A binder at this site on DNA polymerase V from Moraxellaceae faced a mixed chemical problem: strands bearing aliphatic side chains lay beside polar loops, one of them rich in acidic residues. Covering the greasy part without stranding the nearby polar groups was the challenge.

The target sequence was: MTSTYPLTAFEIKPVVITTETYHIPIALERVSAGFPSPAAEYMDGSIDLNKHLIKNKKSTFIVRVNSMSMRDAGISIDDELVVDRSVTAECGDIVIALINNEFTVKTLIIETLESDQQKVWLRAENPEFKSIYPRDNEDIEVWGVVTAVIKNVYKRRRKRS

The starting nanobody was: QVQLQESGGGLVQAGGSLRLSCAKSGRTSSRGAMGWFRQAPGKEREFVAAISRSGDDTNYADSVKGRFTILRDKGMNTAYLQMNSLEPEDTAVYYCAAGLQSGPRPGYYLFWGQGTQVTVSS

This is the structural model for those sequences.
Amino acid sequence: MTSTYPLTAFEIKPVVITTETYHIPIALERVSAGFPSPAAEYMDGSIDLNKHLIKNKKSTFIVRVNSMSMRDAGISIDDELVVDRSVTAECGDIVIALINNEFTVKTLIIETLESDQQKVWLRAENPEFKSIYPRDNEDIEVWGVVTAVIKNVYKRRRKRS
Amino acid sequence: QVQLQESGGGLVQAGGSLRLSCAKSGRTSSRGAMGWFRQAPGKEREFVAAISRSGDDTNYADSVKGRFTILRDKGMNTAYLQMNSLEPEDTAVYYCAAGLQSGPRPGYYLFWGQGTQVTVSS
Repeated sequence: MTSTYPLTAFEIKPVVITTETYHIPIALERVSAGFPSPAAEYMDGSIDLNKHLIKNKKSTFIVRVNSMSMRDAGISIDDELVVDRSVTAECGDIVIALINNEFTVKTLIIETLESDQQKVWLRAENPEFKSIYPRDNEDIEVWGVVTAVIKNVYKRRRKRS
Repeated sequence: QVQLQESGGGLVQAGGSLRLSCAKSGRTSSRGAMGWFRQAPGKEREFVAAISRSGDDTNYADSVKGRFTILRDKGMNTAYLQMNSLEPEDTAVYYCAAGLQSGPRPGYYLFWGQGTQVTVSS
């Protein structure tokens, strides 16, 4: 057993991509009569979900949420986050950050001060949760940038599987 | 206010070695990832090496692999660049950088040092 982080706040899984392609039909809004439509595009009418969600397979992970600290960003417990470790994090991104050896999901805030110094902190998107303002002795590292949220809204489950 | 200070630069004969140090100081000195970049006269600043907060993940430019080693004190605010088998092409100002992500992109780094000159004579 080699786990160094038992996923205190999160379950982290690498994505697995096979050579099989699943074309999932996408409903398109009807365009006005008289527009030249590329009929081939409408006839294909599908999306490859892996290509839609995964830009870099080797750096993309699924992270399961277990906190409501990002509720107002539309992230709830049991949602799954698509996280890309190759994306450069920018101010306003939702990130998986490591601070005090714990993972957390927050909005990354980078403020440039008048002295060209940068103030970095992590904003909760729920007033009932505290934002994180690192102390001088606290390391912060962005583990990855959240690029999508997968929310399962179907409440009725199949039998226990 | 994070400040980075490089040291250990200087003049060295081809084939020789130098060890650069970069010390972080200031009230926000806990930015975890550290890296080294270099800039020769008339050229763009280029990536040399990077190390993650934990020290477990390292990355090197192809031009320095096998010759340079990046190290850091865990829990300390210092990174080192051990440079062996130096060549005249390694002559540059070497810049230390610190940021939130380790890797070859300058955009990963929020703070930069003033640089230290390394000159490799033939």

Every structure and binding outcome here was computed, with nothing measured. Numbering runs sequentially along each chain and follows no antibody scheme.

The first step combined R27E in CDR1 with S52R in CDR2. Binder R27 had rested on target D136, and S52 had grazed target E141. The variant was expected to bind about as well as the start, which was retained. R52 made a salt bridge with E141 but approached target R85, while E27 kept only faint contacts, so gains and costs may have cancelled.

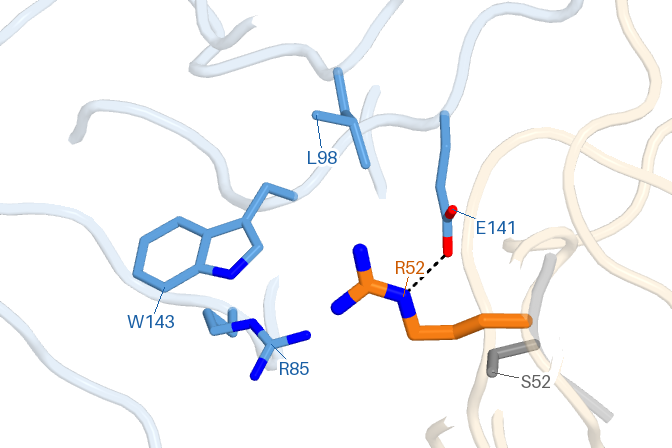
S52R is shown with the old side chain in gray, the new one in orange, and target R85, L98, E141 and W143 in blue. Throughout, dashed lines are the polar contacts of just the one model drawn; the discussion ignores those that don't recur across predictions.

Next came S30G, at a CDR1 serine whose backbone hydrogen-bonded to that of target I140. The change seemed to help predicted binding, giving a new best design so far. G30 only brushed target E138, D139 and I140, and some packing elsewhere disappeared, so the contacts did not explain the gain.

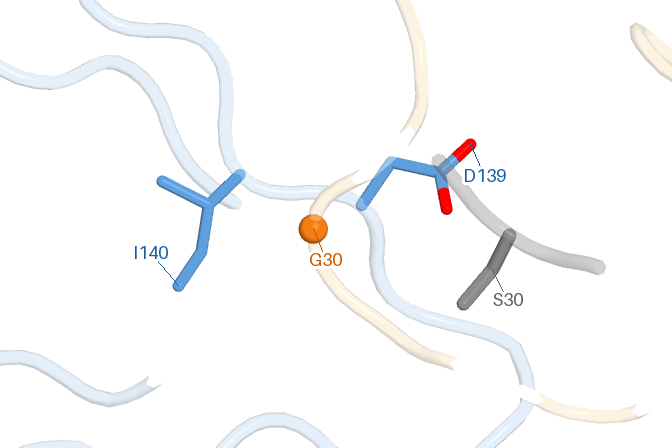
S30G is shown near target D139 and I140, with the old binder laid onto the new pose.

D56S, L100R and F111N followed. In CDR3, L100 had nestled against target L108, V120 and I140 and paired its backbone with target V142; binder D56 and F111 had skimmed target T4 and Q118, respectively. In silico, affinity fell far below that of the best design so far. No reliable pose emerged, plausibly because arginine brought a charge into an aliphatic patch.

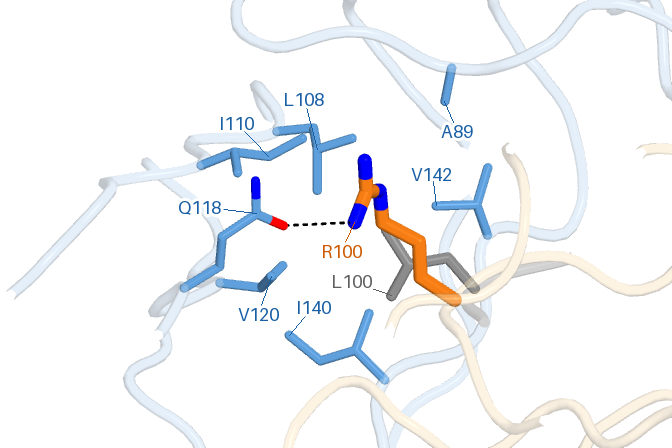
L100R is shown among target L108, I110, V120, I140 and V142.

R53P replaced a CDR2 arginine that lay against target D139 and made a backbone hydrogen bond to target E141. The variant was predicted to bind far less tightly and could not be placed with confidence. Proline lacks an amide hydrogen and restricts the backbone, which may have been costly in this sequence context.

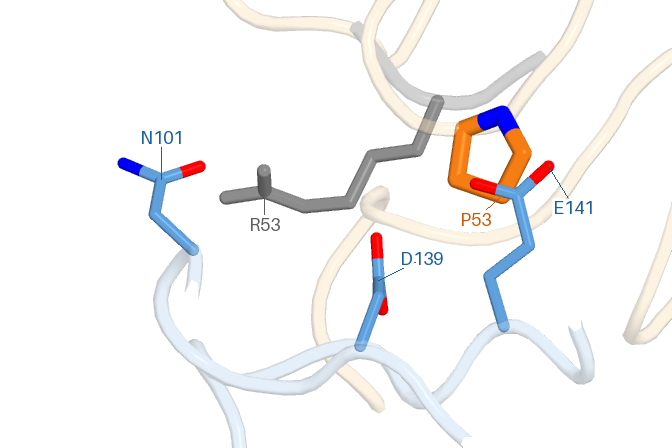
R53P is overlaid on the earlier pose beside target N101, D139 and E141.

G32Y altered a CDR1 glycine in light contact with target D139 and I140. The change seemed to hurt modelled binding badly. The placement became uncertain, perhaps because the loop, as then arranged, had no room for a ring.

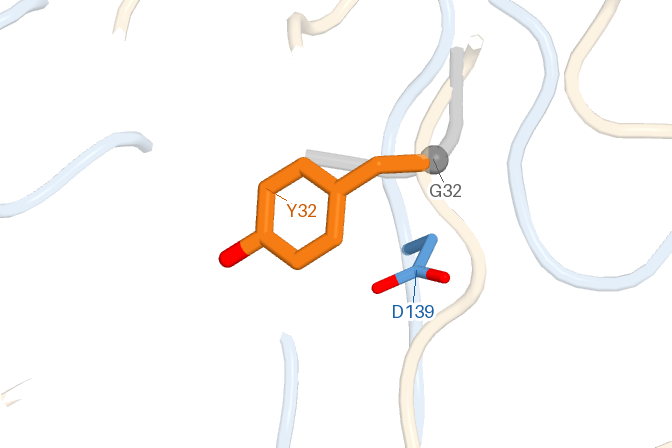
G32Y is overlaid on the earlier pose beside target D139.

The next step joined G32A, D57S and L100M, changing that same glycine, an aspartate salt-bridged to target R85, and the leucine on the aliphatic patch. Computed affinity declined steeply, and no convincing complex formed. Crowding, a lost ion pair or the poorer fit of an unbranched methionine could each have contributed.

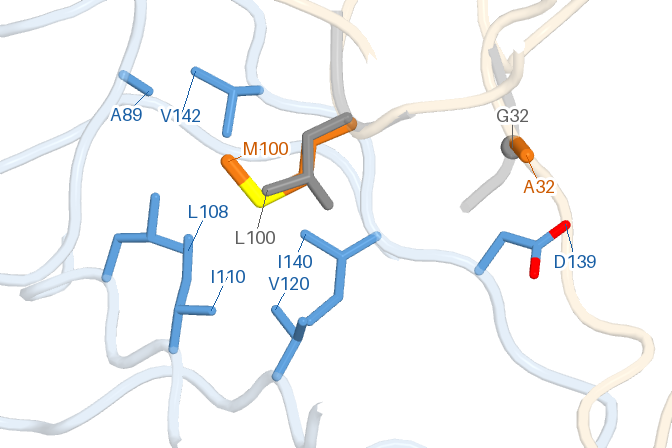
L100M and G32A are overlaid on the earlier pose near target L108, V120, D139, I140 and V142.

R31F, R53P and Y108R came together. Binder R31 had lightly touched target Q118, D139 and I140, and R53 still met target D139 and E141. Binder Y108 had leaned on target T88 and hydrogen-bonded to the backbone of target S86. The variant was expected to bind more tightly and became the best design so far. F31 packed against target Q118 and V120, and P53 against D139 and E141. R108 hydrogen-bonded to T88 and the backbone of target R85 and S86, a natural role for a donor-rich guanidinium. Since R53P alone had done poorly, its companions probably accommodated or outweighed it.

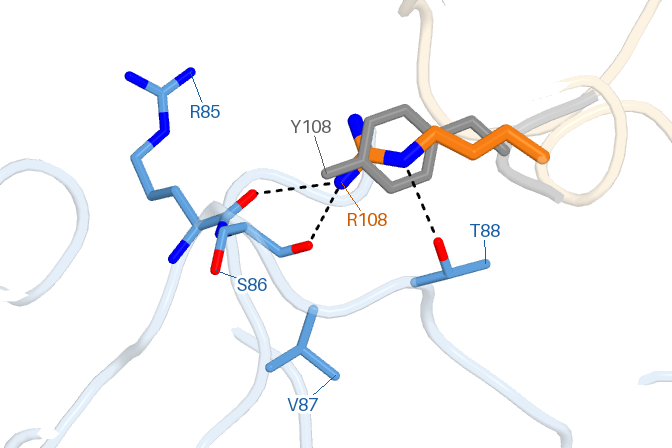
Y108R is shown beside target R85, S86, V87 and T88.

L110I changed a CDR3 leucine that just reached target I110. The substitution seemed to do nothing for predicted binding and was not kept. The new isoleucine rested on target Q118, apparently trading one peripheral contact for another.

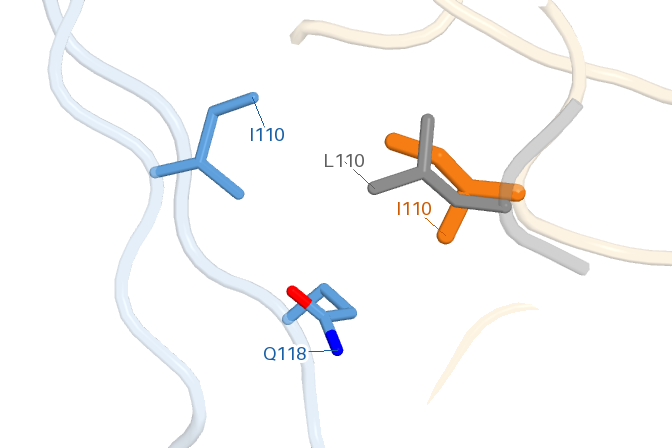
Binder L110I is shown with target I110 and Q118.

T28N was then paired with L100D. Binder T28 had grazed target D139, while L100 now sat against target L108, I110 and V120. In silico, affinity dropped sharply, with no dependable pose. Stripping water from a carboxylate on that patch was the likeliest cost, although T28N was not tested separately.

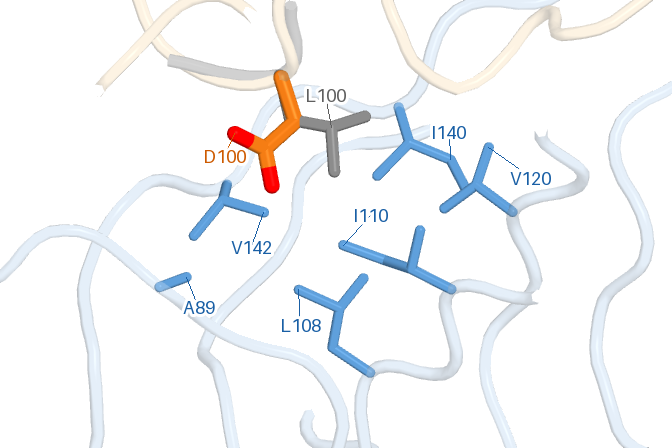
L100D is overlaid on the earlier pose among target L108, I110, V120 and V142.

R27K, F31Y and G32W all fell in CDR1, where R27 had contacted target Q117, F31 had covered target Q118 and V120, and G32 had brushed target D139. The variant was predicted to bind much less tightly. The binder shifted, Y31 lost the phenylalanine's packing, K27 merely skimmed target D136, and W32 found no stable partner. The added bulk may have displaced the loop without providing replacement contacts.

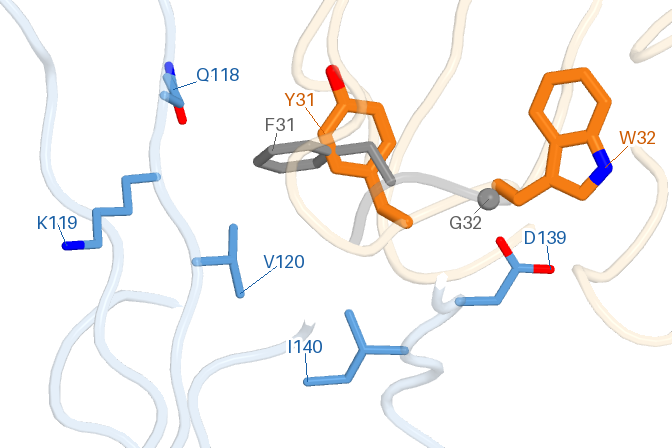
F31Y and G32W are shown with target Q118, K119, V120, D139 and I140.

S29V and S52R replaced serines that had, respectively, packed against target D136 and grazed target E141. The pair seemed to leave modelled binding about unchanged and was set aside. V29 also reached target R135, and R52 again bridged to E141, but such polar surroundings may have offered little net reward for displacing water.

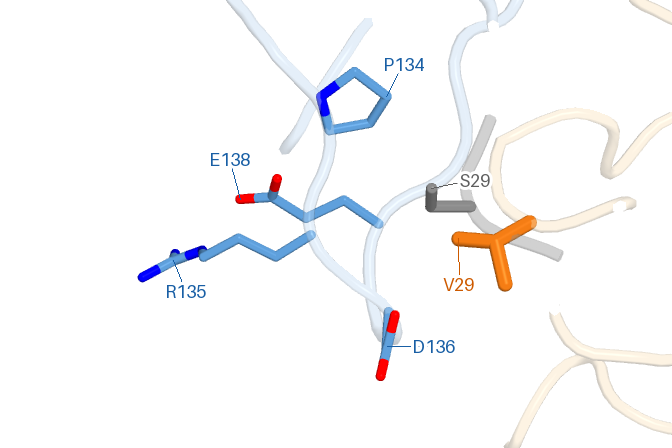
S29V is shown beside target P134, R135, D136 and E138.

F31W and S52T changed the ring on target Q118 and V120 and the serine near target E141. Computed affinity improved, and both were carried forward. W31 extended its packing to target I110, T52 settled against E141, and binder L100 exchanged packing on I110 for target V142. Fuller coverage of the hydrophobic surface was a plausible reason, though neither substitution was isolated.

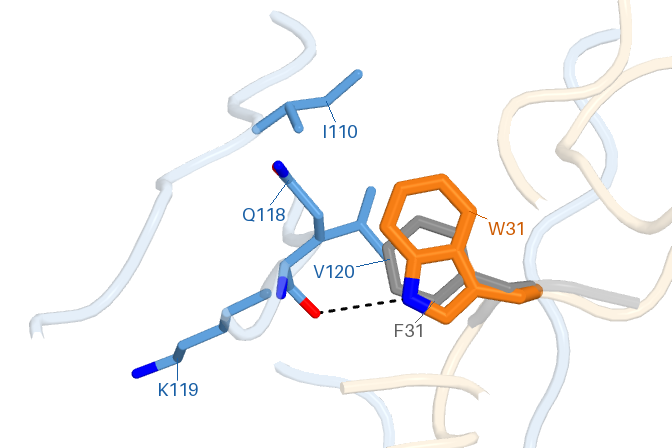
F31W is shown with target I110, Q118, K119 and V120.

Then came W31F, G32Y, S102I and R105P. W31 had covered target I110, Q118 and V120, and G32 had brushed target D139. In CDR3, S102 had lacked a steady partner, while R105 had hydrogen-bonded to the backbone of target S86. The variant was expected to bind more tightly, making it the best design so far.

The pose shifted. F31 now paired its backbone with target E138 and I140, and Y32 lay against I140. Binder K24 gained a salt bridge and T28 a backbone hydrogen bond to target D136, whereas I102 made no lasting contact and P105 hardly reached target T88. The altered register of CDR1 may explain why a tyrosine that had done badly alone now fitted.

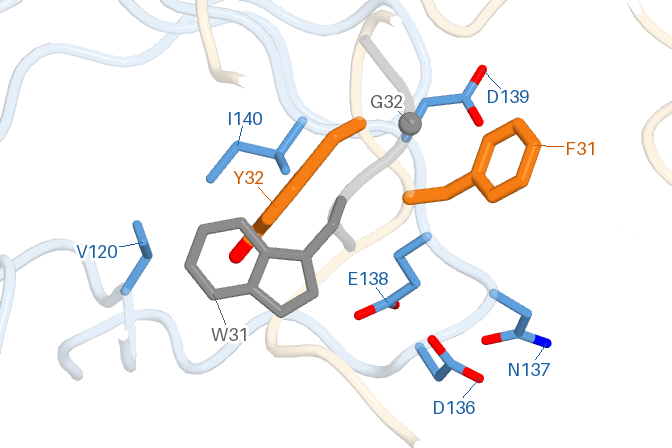
W31F and G32Y are shown near target V120 and D136 through I140, with the old binder laid onto the new pose.

R27Y, G30E and L110E followed. R27 had rested on target D136, G30 had made backbone hydrogen bonds with target P134 and R135, and binder L110 had skimmed target I110, Q118 and V120. The changes seemed to hurt predicted binding severely, leaving no trustworthy pose. The glutamates may have been unwelcome beside the acidic loop and the aliphatic patch.

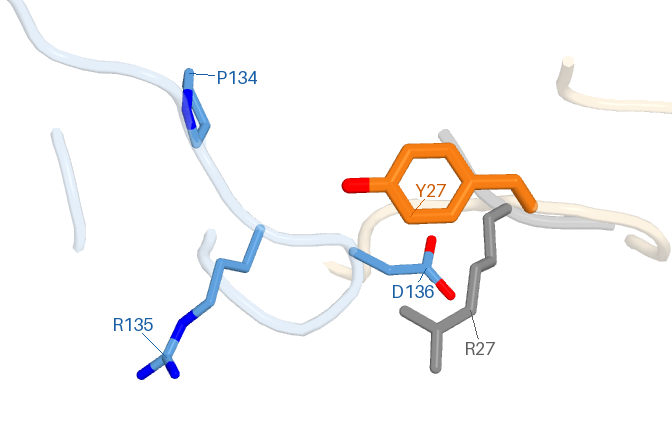
R27Y is overlaid on the earlier pose near target P134, R135 and D136.

L100F, R108Y and F111W enlarged the leucine on the aliphatic patch and replaced the arginine bonded to target S86 and T88 and the phenylalanine on target Q117. In silico, affinity declined greatly, and the binder had no assured placement. Overfilling the patch or losing arginine's hydrogen bonds could have been responsible.

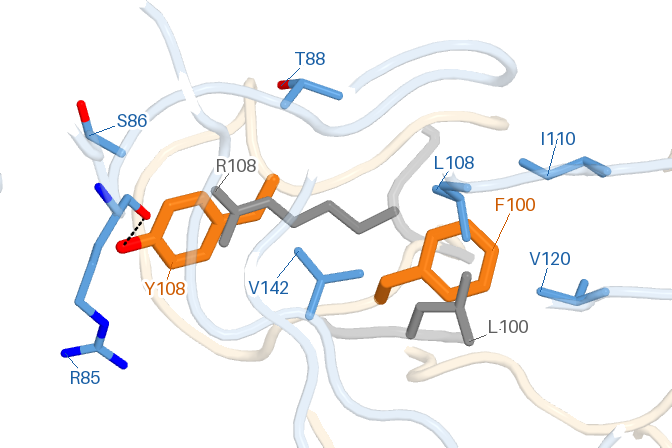
L100F and R108Y are shown with target S86, T88, L108, V120 and V142.

The best design overall carried S30G, R31F, G32Y, S52T, R53P, S102I, R105P and Y108R. It had a confidently modelled interface and was predicted to bind far better than the start.

Its sequence was: QVQLQESGGGLVQAGGSLRLSCAKSGRTSGFYAMGWFRQAPGKEREFVAAITPSGDDTNYADSVKGRFTILRDKGMNTAYLQMNSLEPEDTAVYYCAAGLQIGPPPGRYLFWGQGTQVTVSS

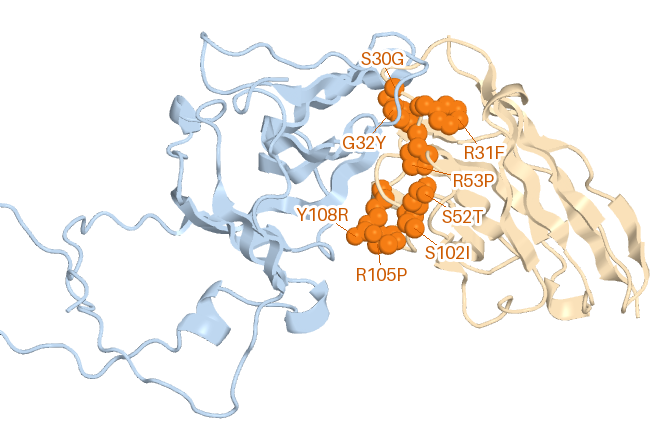
The whole complex is shown with the target in pale blue, the binder in pale orange, and side chains differing from the start as orange spheres.

For this target, the predictions favored leucine at binder position 100, seated on target L108, V120, I140 and V142. Beside it, they favored hydrogen-bond donors, Q101 and R108, facing the target loop from S86 to A89. CDR1 did best with glycine at 30 and an aromatic at 31, pairing its backbone with the target's, while binder K24 and K74 met target D136 and D139. Compact T52 and P53 suited the surface at target E141, but P53 and Y32 were favored only alongside other substitutions. The predictions argued against introducing either alone, against acidic groups near the acidic loop or greasy patch, and most consistently against replacing L100: charged, aromatic and methionine variants all fared badly, though each carried other changes too.